Designing a minibinder against 1-acyl-sn-glycerol-3-phosphate acyltransferase from Thermosediminibacteraceae

Target sequence: MPKEGPLIVVSNHQSILDPLVIMAYIPRKLRFLAAAYLFKIPGLNILLRLYGAIPVNDTERGDISSLKKALRILKGGGAVALFPEGGVSPDGKLRPFKQGFAYLALKSGAAVLPVAVKGTTDVLPVGRYFPKRGRIELKVGEPISVGKKDRISSADEEWLGEVSKMVEESVRALLF

Starting binder sequence: DKEAAIEFLRSLDEFVKKNPEYKGIGELIARVIIKPFEQEGFSEEEKKEIEEELKNVDIEEFVKGFAQ

Predicted starting complex, target first:
């Protein structure tokens, strides 16, 4: 797991506990790209601010402001984290990955670190206030290097899709 | 200095003792709160901001936010 240099942590998402688990066990200061509503959740909002998280206002179209912030952090050698499924998947099934992280990786030269979080629905199911006695697991995959390209065009779309699919399969392999 | 972080962790421990269903969440929170003071990557300004944020935290509200 890279201790220095630009890094993009990419994880499945099944619970609001997932950022907490990743922050607790990944040995880097991770700046989460997080939906704006998460900044209103007590506890989590404080942790997101303390770790310098980036609020995202429009996950469907991409938030140009948040993308520029993430690129600045990555070009400075920092680390960002995100959930490319675009939302919580409480049934544990992995949903297709959006491609935004692949664009960040190619534009910055950052390595992509696939991680998988398991067991957080057993502790705190989505929408339930009844934690179960369960085992939380964080699995960390091999870093993926995708190269660096300053000018990204429509000709790169197929490659971005291939990167996204490769990373999705890496996370799937850690889950199952 | 990490005086507010230590006090936060004491309050967290007291809360978890009275509410053991939050033990797992409490352990994760403790790891995240102490990390800036144990590893590189956080500036002295960032540590000071963490200390300021932690001084007036409602522990119950904080912990229960993860159970919504």
């Amino acid at each position: 797991m890279p201790k220095e240099g630009p890094l993009i942590v990419v994880s499945n998402h099944q619970s609001i506990l997932d950022p907490l688990v990743i922050m607790a066990y990944i040995p880097r200061k991770l700046r989460f790209l997080a939906a704006a509503y998460l900044f209103k959740i007590p506890g989590l909002n404080i942790l997101l601010r303390l770790y310098g998280a980036i609020p995202v206002n429009d996950t469907e179209r991409g938030d140009i402001s948040s993308l520029k912030k993430a690129l600045r952090i990555l070009k400075g050698g920092g680390a960002v984290a995100l959930f490319p499924e675009g939302g919580v998947s409480p049934d544990g099934k992995l949903r297709p990955f959006k491609q935004g992280f692949a664009y960040l990786a190619l534009k910055s030269g950052a390595a992509v670190l696939p991680v998988a979080v398991k067991g957080t629905t057993d502790v705190l199911p989505v929408g339930r206030y009844f934690p179960k006695r369960g085992r939380i697991e964080l699995k960390v995959g091999e870093p993926i290097s995708v190269g660096k390209k300053d000018r990204i065009s429509s000709a790169d779309e197929e490659w971005l899709g291939e990167v996204s699919k490769m990373v999705e399969e890496s996370v799937r392999a850690l889950l199952f | 200095d990490k005086e507010a972080a230590i006090e936060f962790l004491r309050s967290l421990d007291e809360f978890v003792k009275k509410n053991p269903e939050y033990k797992g969440i409490g352990e994760l929170i403790a790891r995240v709160i102490i990390k800036p003071f144990e590893q590189e990557g956080f500036s002295e300004e960032e540590k000071k901001e963490i200390e300021e944020e932690l001084k007036n935290v409602d522990i119950e509200e904080f912990v229960k936010g993860f159970a919504q």

All structures and effects on binding described here are computed, inferred from predicted complexes and never measured.

1. The starting binder is the first template, the design to beat. Its Phe42 rests against target Lys29 and Tyr51, while Pro36 grazes target Tyr51, Gln39 the target's Pro27 to Lys29, and Val57 target Ile46. What follows from Pro36→Tyr, Gln39→Glu, Phe42→Trp and Val57→Ala? Predicted affinity decreases sharply, and the binder cannot be placed with confidence. Two larger rings near target Tyr51 may crowd one another, but no substitution can be singled out.

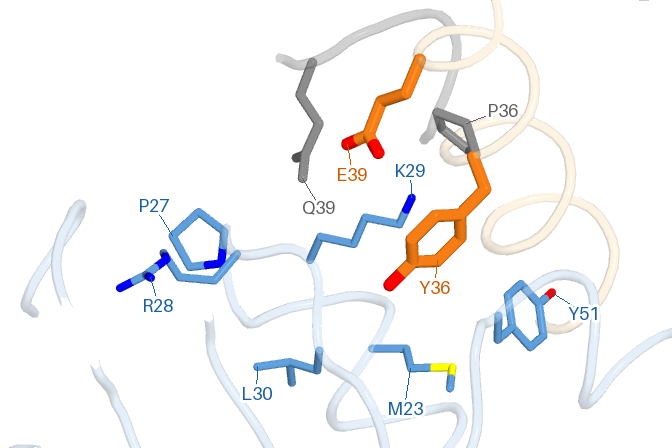
Pro36→Tyr and Gln39→Glu near target Pro27, Arg28, Lys29 and Tyr51, with old side chains gray, new ones orange and target residues blue. Throughout, dashed lines are the polar contacts of just the one model drawn; the text counts only contacts that most of the models share.

2. Binder Glu46, in helix 3, forms a salt bridge with target Lys29. Ala67 brushes target Leu124, Gln68 brushes target Ile41 and Pro42, and Glu21 has no steady partner. How does a design with Glu21→Leu, Glu46→Val, Ala67→Leu and Gln68→Glu fare? It is a far poorer predicted binder, with no reliable pose. Valine cannot pair with a lysine's charge, so the missing salt bridge is one plausible cause.

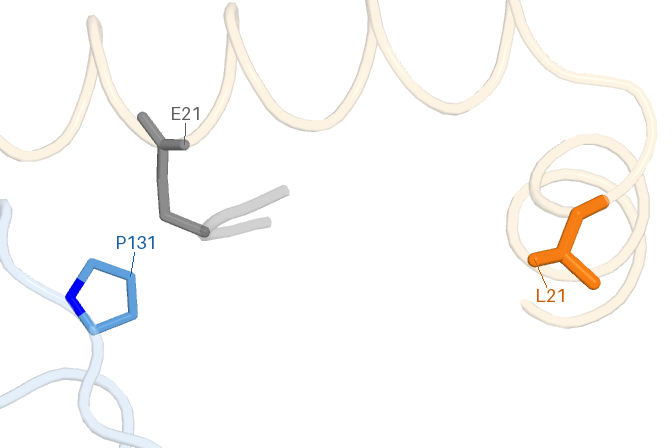
Glu21→Leu, overlaid on the template's pose, near target Pro131.

3. In helix 2, binder Arg31 lies against target Ala24 and Tyr25 and hydrogen-bonds to the tyrosine. In helix 4, Phe66 sits among target Leu17, Leu20, Gly43 and Leu44, while Lys64 makes no lasting contact. What do Arg31→Glu, Lys64→Glu and Phe66→Trp do? Predicted affinity decreases greatly, and the model finds no convincing placement. Glutamate lacks arginine's reach and hydrogen-bond donors, and tryptophan may be too large for the phenylalanine's site; either could be responsible.

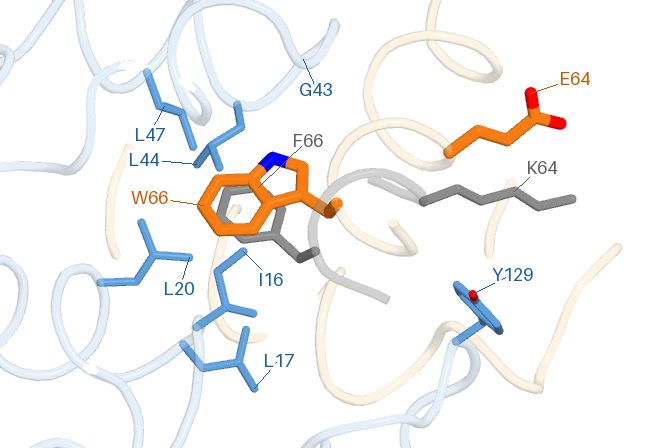
Phe66→Trp and Lys64→Glu, with target Leu17, Leu20, Gly43 and Leu44.

4. Binder Lys35 hydrogen-bonds to the backbone of target Met23, Ala24 and Ile26. Phe42 meets target Lys29 and Tyr51, Ile50 meets target Leu50, and Tyr22 has no settled contact. What is the effect of Tyr22→Leu, Lys35→Tyr, Phe42→Trp and Ile50→Phe? The design is a much poorer predicted binder. The new rings all find partners: Tyr35 reaches target Ala24 to Pro27, Trp42 adds target Arg28, and Phe50 adds target Tyr51. But the pose shifts, and binder Leu28, Ile29 and Val32 lose target Tyr25, Leu20 and Leu47, respectively. The extra bulk probably levers helix 2 out of its seat.

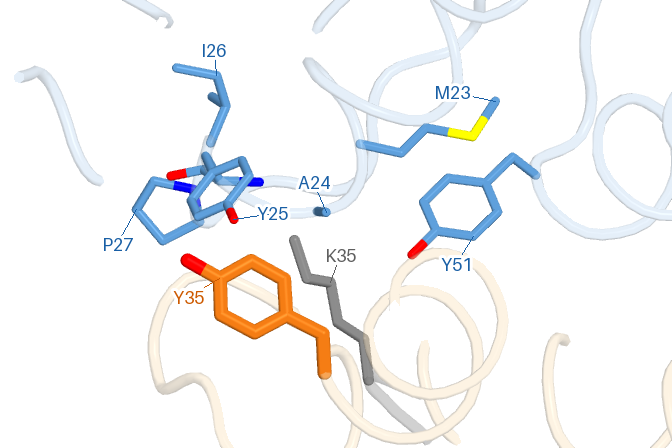
Lys35→Tyr beside target Met23 through Pro27 and Tyr51.

5. Binder Val32, in helix 2, nestles among target Leu20, Met23, Ala24, Leu47 and Tyr51, with a backbone hydrogen bond to Tyr51. Pro36 only skims that tyrosine, and Asp1 and Ser11 have no steady partners. How does the prediction respond to Asp1→Met, Ser11→Asp, Val32→Ile and Pro36→Ile? Predicted affinity decreases. Ile32 keeps the same neighbors without the hydrogen bond, and Ile36 settles against target Tyr51, but binder Leu28, Ile29 and Glu61 lose target Tyr25, Leu20 and Pro42, respectively. Position 32 may have little room for even one more carbon.

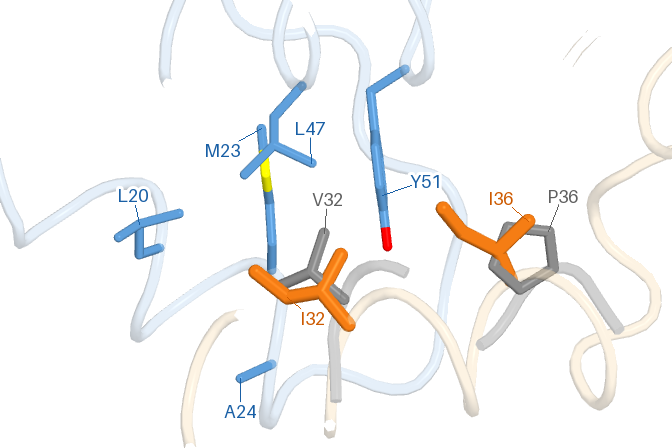
Val32→Ile and Pro36→Ile among target Leu20, Met23, Ala24, Leu47 and Tyr51.

6. Binder Ile29 touches target Leu20, Glu46 pairs with target Lys29, and Glu53 pairs with target Arg49 while leaning on target Leu50. What comes of Ile29→Met, Glu46→His and Glu53→Gln? This is a far poorer predicted binder, and its position on the target is uncertain. Both acids that formed salt bridges are gone, a likely cost, though the methionine may also contribute.

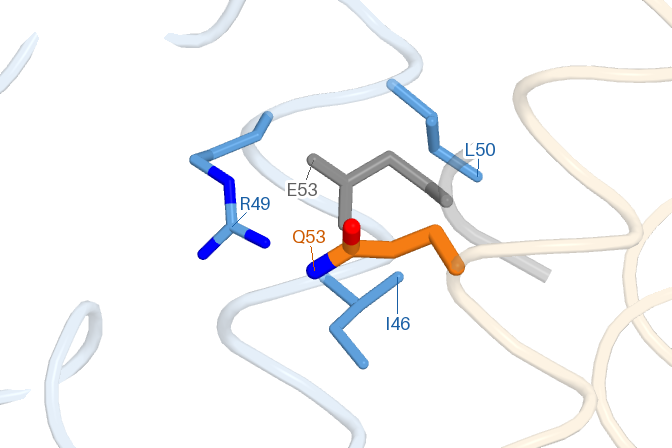
Glu53→Gln, overlaid on the template's pose, near target Ile46, Arg49 and Leu50.

7. Binder Tyr22, in the loop before helix 2, has no steady contact, and Ile50 in helix 3 rests on target Leu50. What happens with Tyr22→Trp and Ile50→Leu? Predicted affinity increases, and this design becomes the template. Trp22 lies against target Pro131, and binder Leu50 keeps its predecessor's partner. Binder Ile25 also gains target Val123 and Pro131, and Pro36 gains target Leu50. Broad aromatic rings stack well on proline, so the tryptophan is the likelier source of the gain.

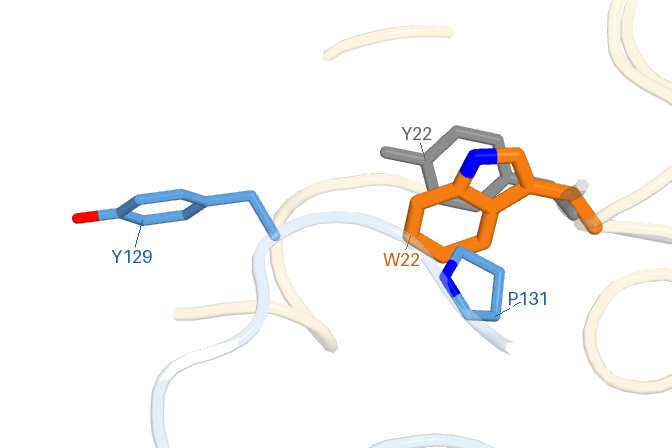
Tyr22→Trp with target Tyr129 and Pro131.

8. Binder Leu28, in helix 2, contacts target Leu20, Val21 and Tyr25, while binder Pro36 and Leu50 both touch the target's Leu50. How do Leu28→Ile, Pro36→Met and Leu50→Ile compare with the template? Predicted affinity is about the same, so the template stays. Met36 extends to target Tyr51 and Ile50 keeps its partner, but Ile28 gives up target Tyr25. Binder Val32 also loses its hydrogen bond and Ile33 its contact with target Leu47. Small gains and losses may cancel.

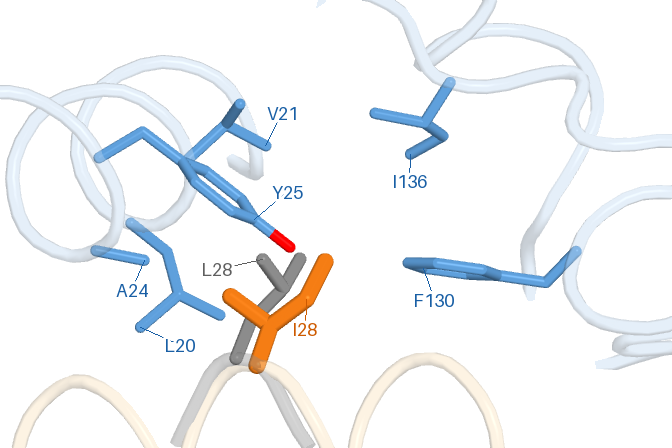
Leu28→Ile near target Leu20, Val21, Ala24 and Tyr25.

9. Binder Val32 occupies its hydrophobic site, with Ile33 alongside on target Leu47. Phe42 touches target Lys29, Leu50 and Tyr51, and Gln68 has no lasting partner. What results from Val32→Phe, Ile33→Trp, Phe42→Lys and Gln68→Trp? Predicted affinity decreases steeply, and no dependable pose emerges. Two large rings probably overfill the middle of the interface, and Lys42 would bring a positive charge close to target Lys29.

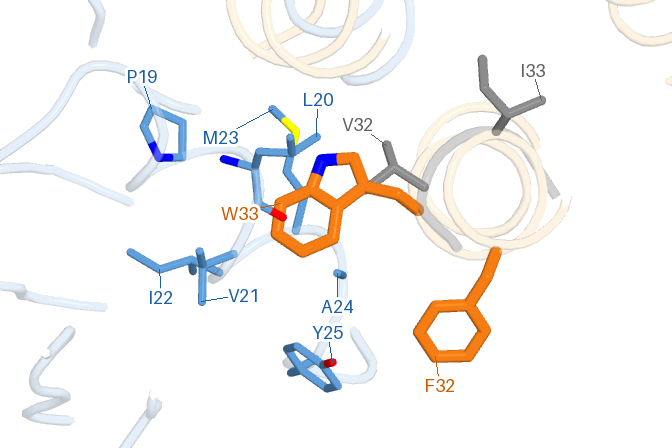
Val32→Phe and Ile33→Trp, overlaid on the template's pose, near target Leu20, Met23 and Ala24.

10. Binder Asp13 in helix 1 and Gly24 early in helix 2 make no steady contacts, and Val57 grazes target Ile46. How does a design with Asp13→Glu, Gly24→Thr and Val57→Ser fare? It is a better predicted binder and takes over as the template. Thr24 fits against target Val123 and Ile136 and hydrogen-bonds to the backbone of target Gly134. Glu13 and Ser57 add no contacts, so threonine, offering both a methyl and a hydroxyl, probably explains the gain. Binder Lys23 now also lies against target Arg133, bringing like charges together.

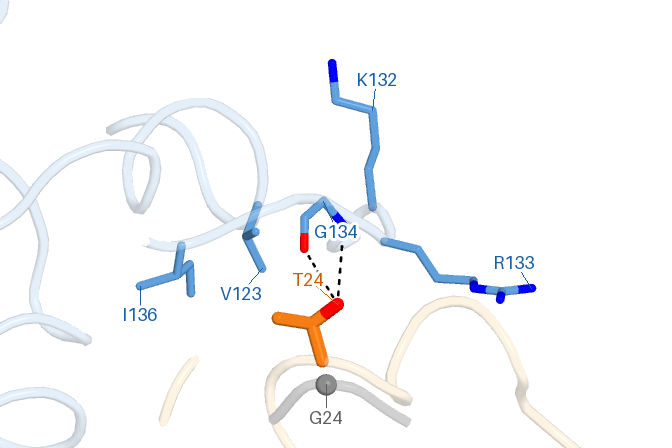
Gly24→Thr with target Val123, Arg133, Gly134 and Ile136.

11. Binder Gln39, in the loop after helix 2, lightly touches target Pro27, Arg28 and Lys29, and Ile59 in helix 4 has no regular partner. What do Gln39→Leu and Ile59→Val do? Predicted affinity is essentially unchanged, and the template is kept. Leu39 makes firmer contact with target Pro27 and Arg28, while binder Lys35 loses its hydrogen bonds to target Met23 and Ile26. The exchange appears roughly even.

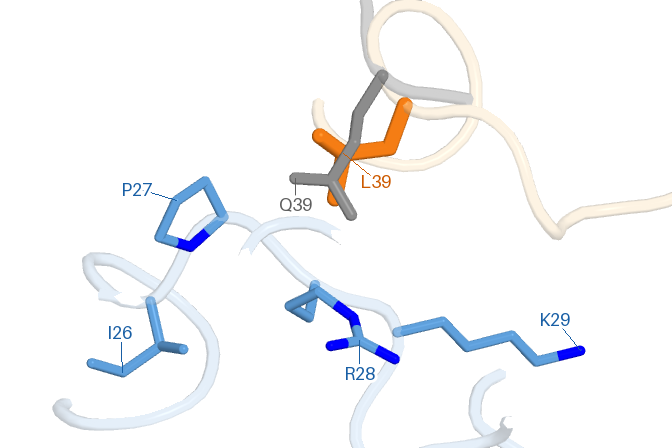
Gln39→Leu beside target Ile26, Pro27, Arg28 and Lys29.

12. Binder Trp22 rests on target Pro131, Val32 sits between target Leu20 and Tyr51 and their neighbors, and Lys35 bonds to the target backbone around Ala24. What follows from Trp22→Tyr, Val32→Leu and Lys35→Leu? The design is a poorer predicted binder. Tyr22 no longer holds the proline, and Leu35 touches target Ala24 without hydrogen bonds. Leu32 keeps valine's contacts, but binder Leu28 loses target Leu20 and Arg31 loses its bond to target Tyr25. The result fits a role for the tryptophan and a snug site at 32, without separating them from the loss of the lysine.

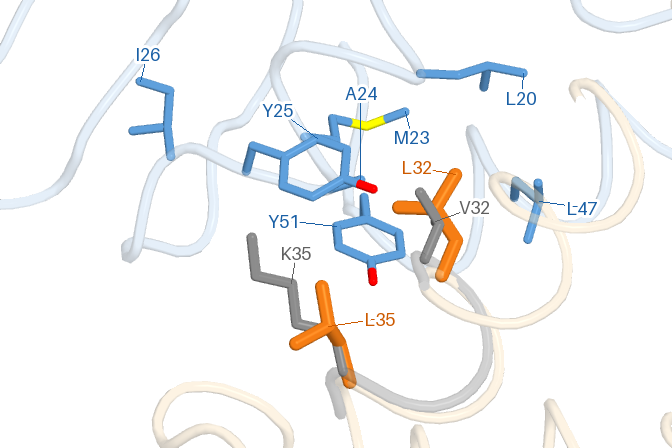
Val32→Leu and Lys35→Leu among target Leu20, Met23, Ala24, Ile26, Leu47 and Tyr51.

13. Binder Thr24 engages target Val123, Gly134 and Ile136, and Arg31 engages target Ala24 and Tyr25. Pro36 touches target Leu50, and Gln39 skims target Pro27 to Lys29. What is the effect of Thr24→Leu, Arg31→Ile, Pro36→Leu and Gln39→Tyr? Predicted affinity decreases markedly. Leu24 retains only target Ile136 and Ile31 only target Ala24, so both positions lose their hydrogen bonds. Leu36 adds target Tyr51, Tyr39 bonds to the backbone of target Pro27, and binder Glu49 pairs with target Arg49. These gains apparently cannot make up for the looser hold at 24 and 31.

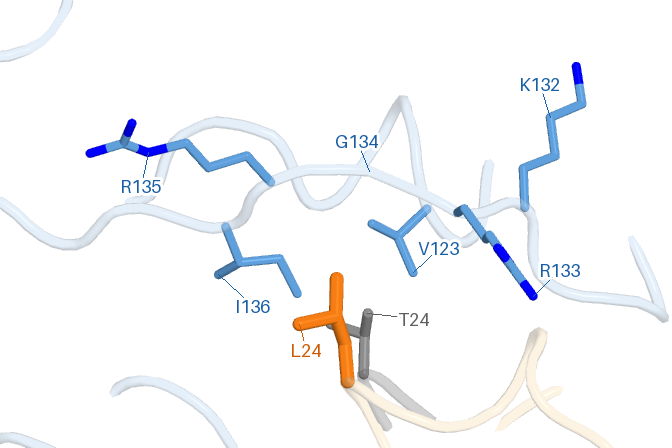
Thr24→Leu near target Val123, Arg133, Gly134 and Ile136.

14. Binder Lys23 lies against target Arg133, Pro36 and Leu50 touch the target's Leu50, and Gln39 brushes target Pro27 to Lys29. What comes of Lys23→Glu, Pro36→Met, Gln39→Leu and Leu50→Ile? Predicted affinity increases, making this the new template. Glu23 forms a salt bridge with target Arg133, Met36 spans target Leu50 and Tyr51, Leu39 covers target Pro27 and Arg28, and Ile50 keeps its partner. Binder Val32 and Lys35 lose hydrogen bonds, which suggests those bonds are dispensable. The last three substitutions appeared in designs 8 and 11 without net benefit, so turning repulsion into attraction at 23 is the likeliest cause, though it is not tested alone.

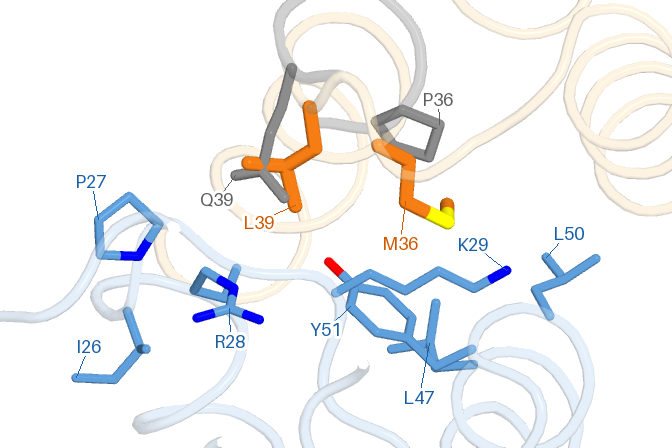
Gln39→Leu and Pro36→Met with target Pro27, Arg28, Leu50 and Tyr51.

15. Binder Phe42 lies against target Lys29 and Tyr51, Glu53 pairs with target Arg49 and touches target Leu50, and Ala67 contacts target Tyr129. What happens with Phe42→Leu, Glu53→Asp and Ala67→Pro? The design is a much poorer predicted binder. Pro67 keeps the tyrosine, but Leu42 only grazes target Lys29 and Leu50, and Asp53 loses the salt bridge. Binder Ile29 and Val32 also slip off target Leu20. Leucine and aspartate are probably too short to do the work of phenylalanine and glutamate.

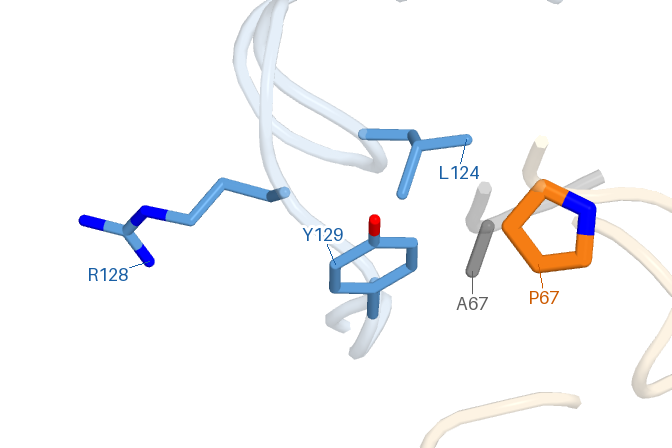
Ala67→Pro near target Leu124, Arg128 and Tyr129.

Design 14 is the best overall, a far better predicted binder than the starting design, with a confidently modelled interface. It carries Tyr22→Trp from design 7; Asp13→Glu, Gly24→Thr and Val57→Ser from design 10; and Lys23→Glu, Pro36→Met and Gln39→Leu. Position 50 has returned to isoleucine.

Final binder sequence: DKEAAIEFLRSLEEFVKKNPEWETIGELIARVIIKMFELEGFSEEEKKEIEEELKNSDIEEFVKGFAQ

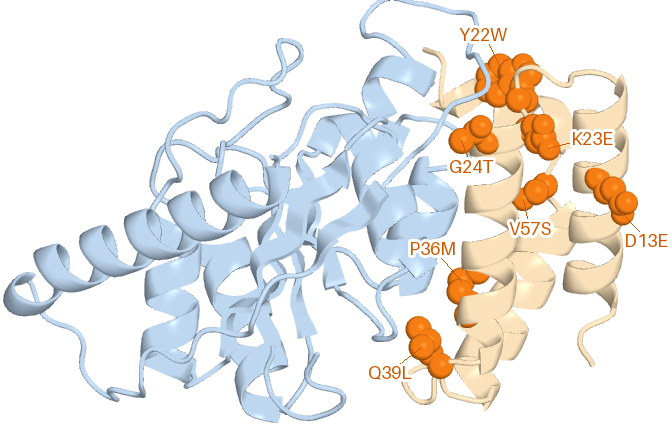
The final complex, with the target pale blue, the binder pale orange and side chains that differ from the start as orange spheres.

The predictions favor a binder that covers the target's hydrophobic surface around Leu17, Leu20, Ala24, Leu47 and Tyr51 with closely fitting side chains. Binder Ile25, Leu28, Ile29 and a compact Val32 do this from helix 2, supported by Phe62 and Phe66 from helix 4. At the rim, they favor phenylalanine at 42, arginine at 31 for target Tyr25, and glutamates at 46 and 53 to reach target Lys29 and Arg49. The likeliest gains lie at the start of helix 2: tryptophan at 22 for target Pro131, an acid at 23 for target Arg133, and a small hydrogen-bonding threonine at 24 for target Gly134. Methionine at 36, leucine at 39, and leucine or isoleucine at 50 are accommodated.

The predictions disfavor extra bulk at 32, several new large rings at once, replacing Phe42, Arg31 or Lys35, and neutralizing or shortening the salt-bridging glutamates. Because every design combines substitutions, each of these preferences is an inference.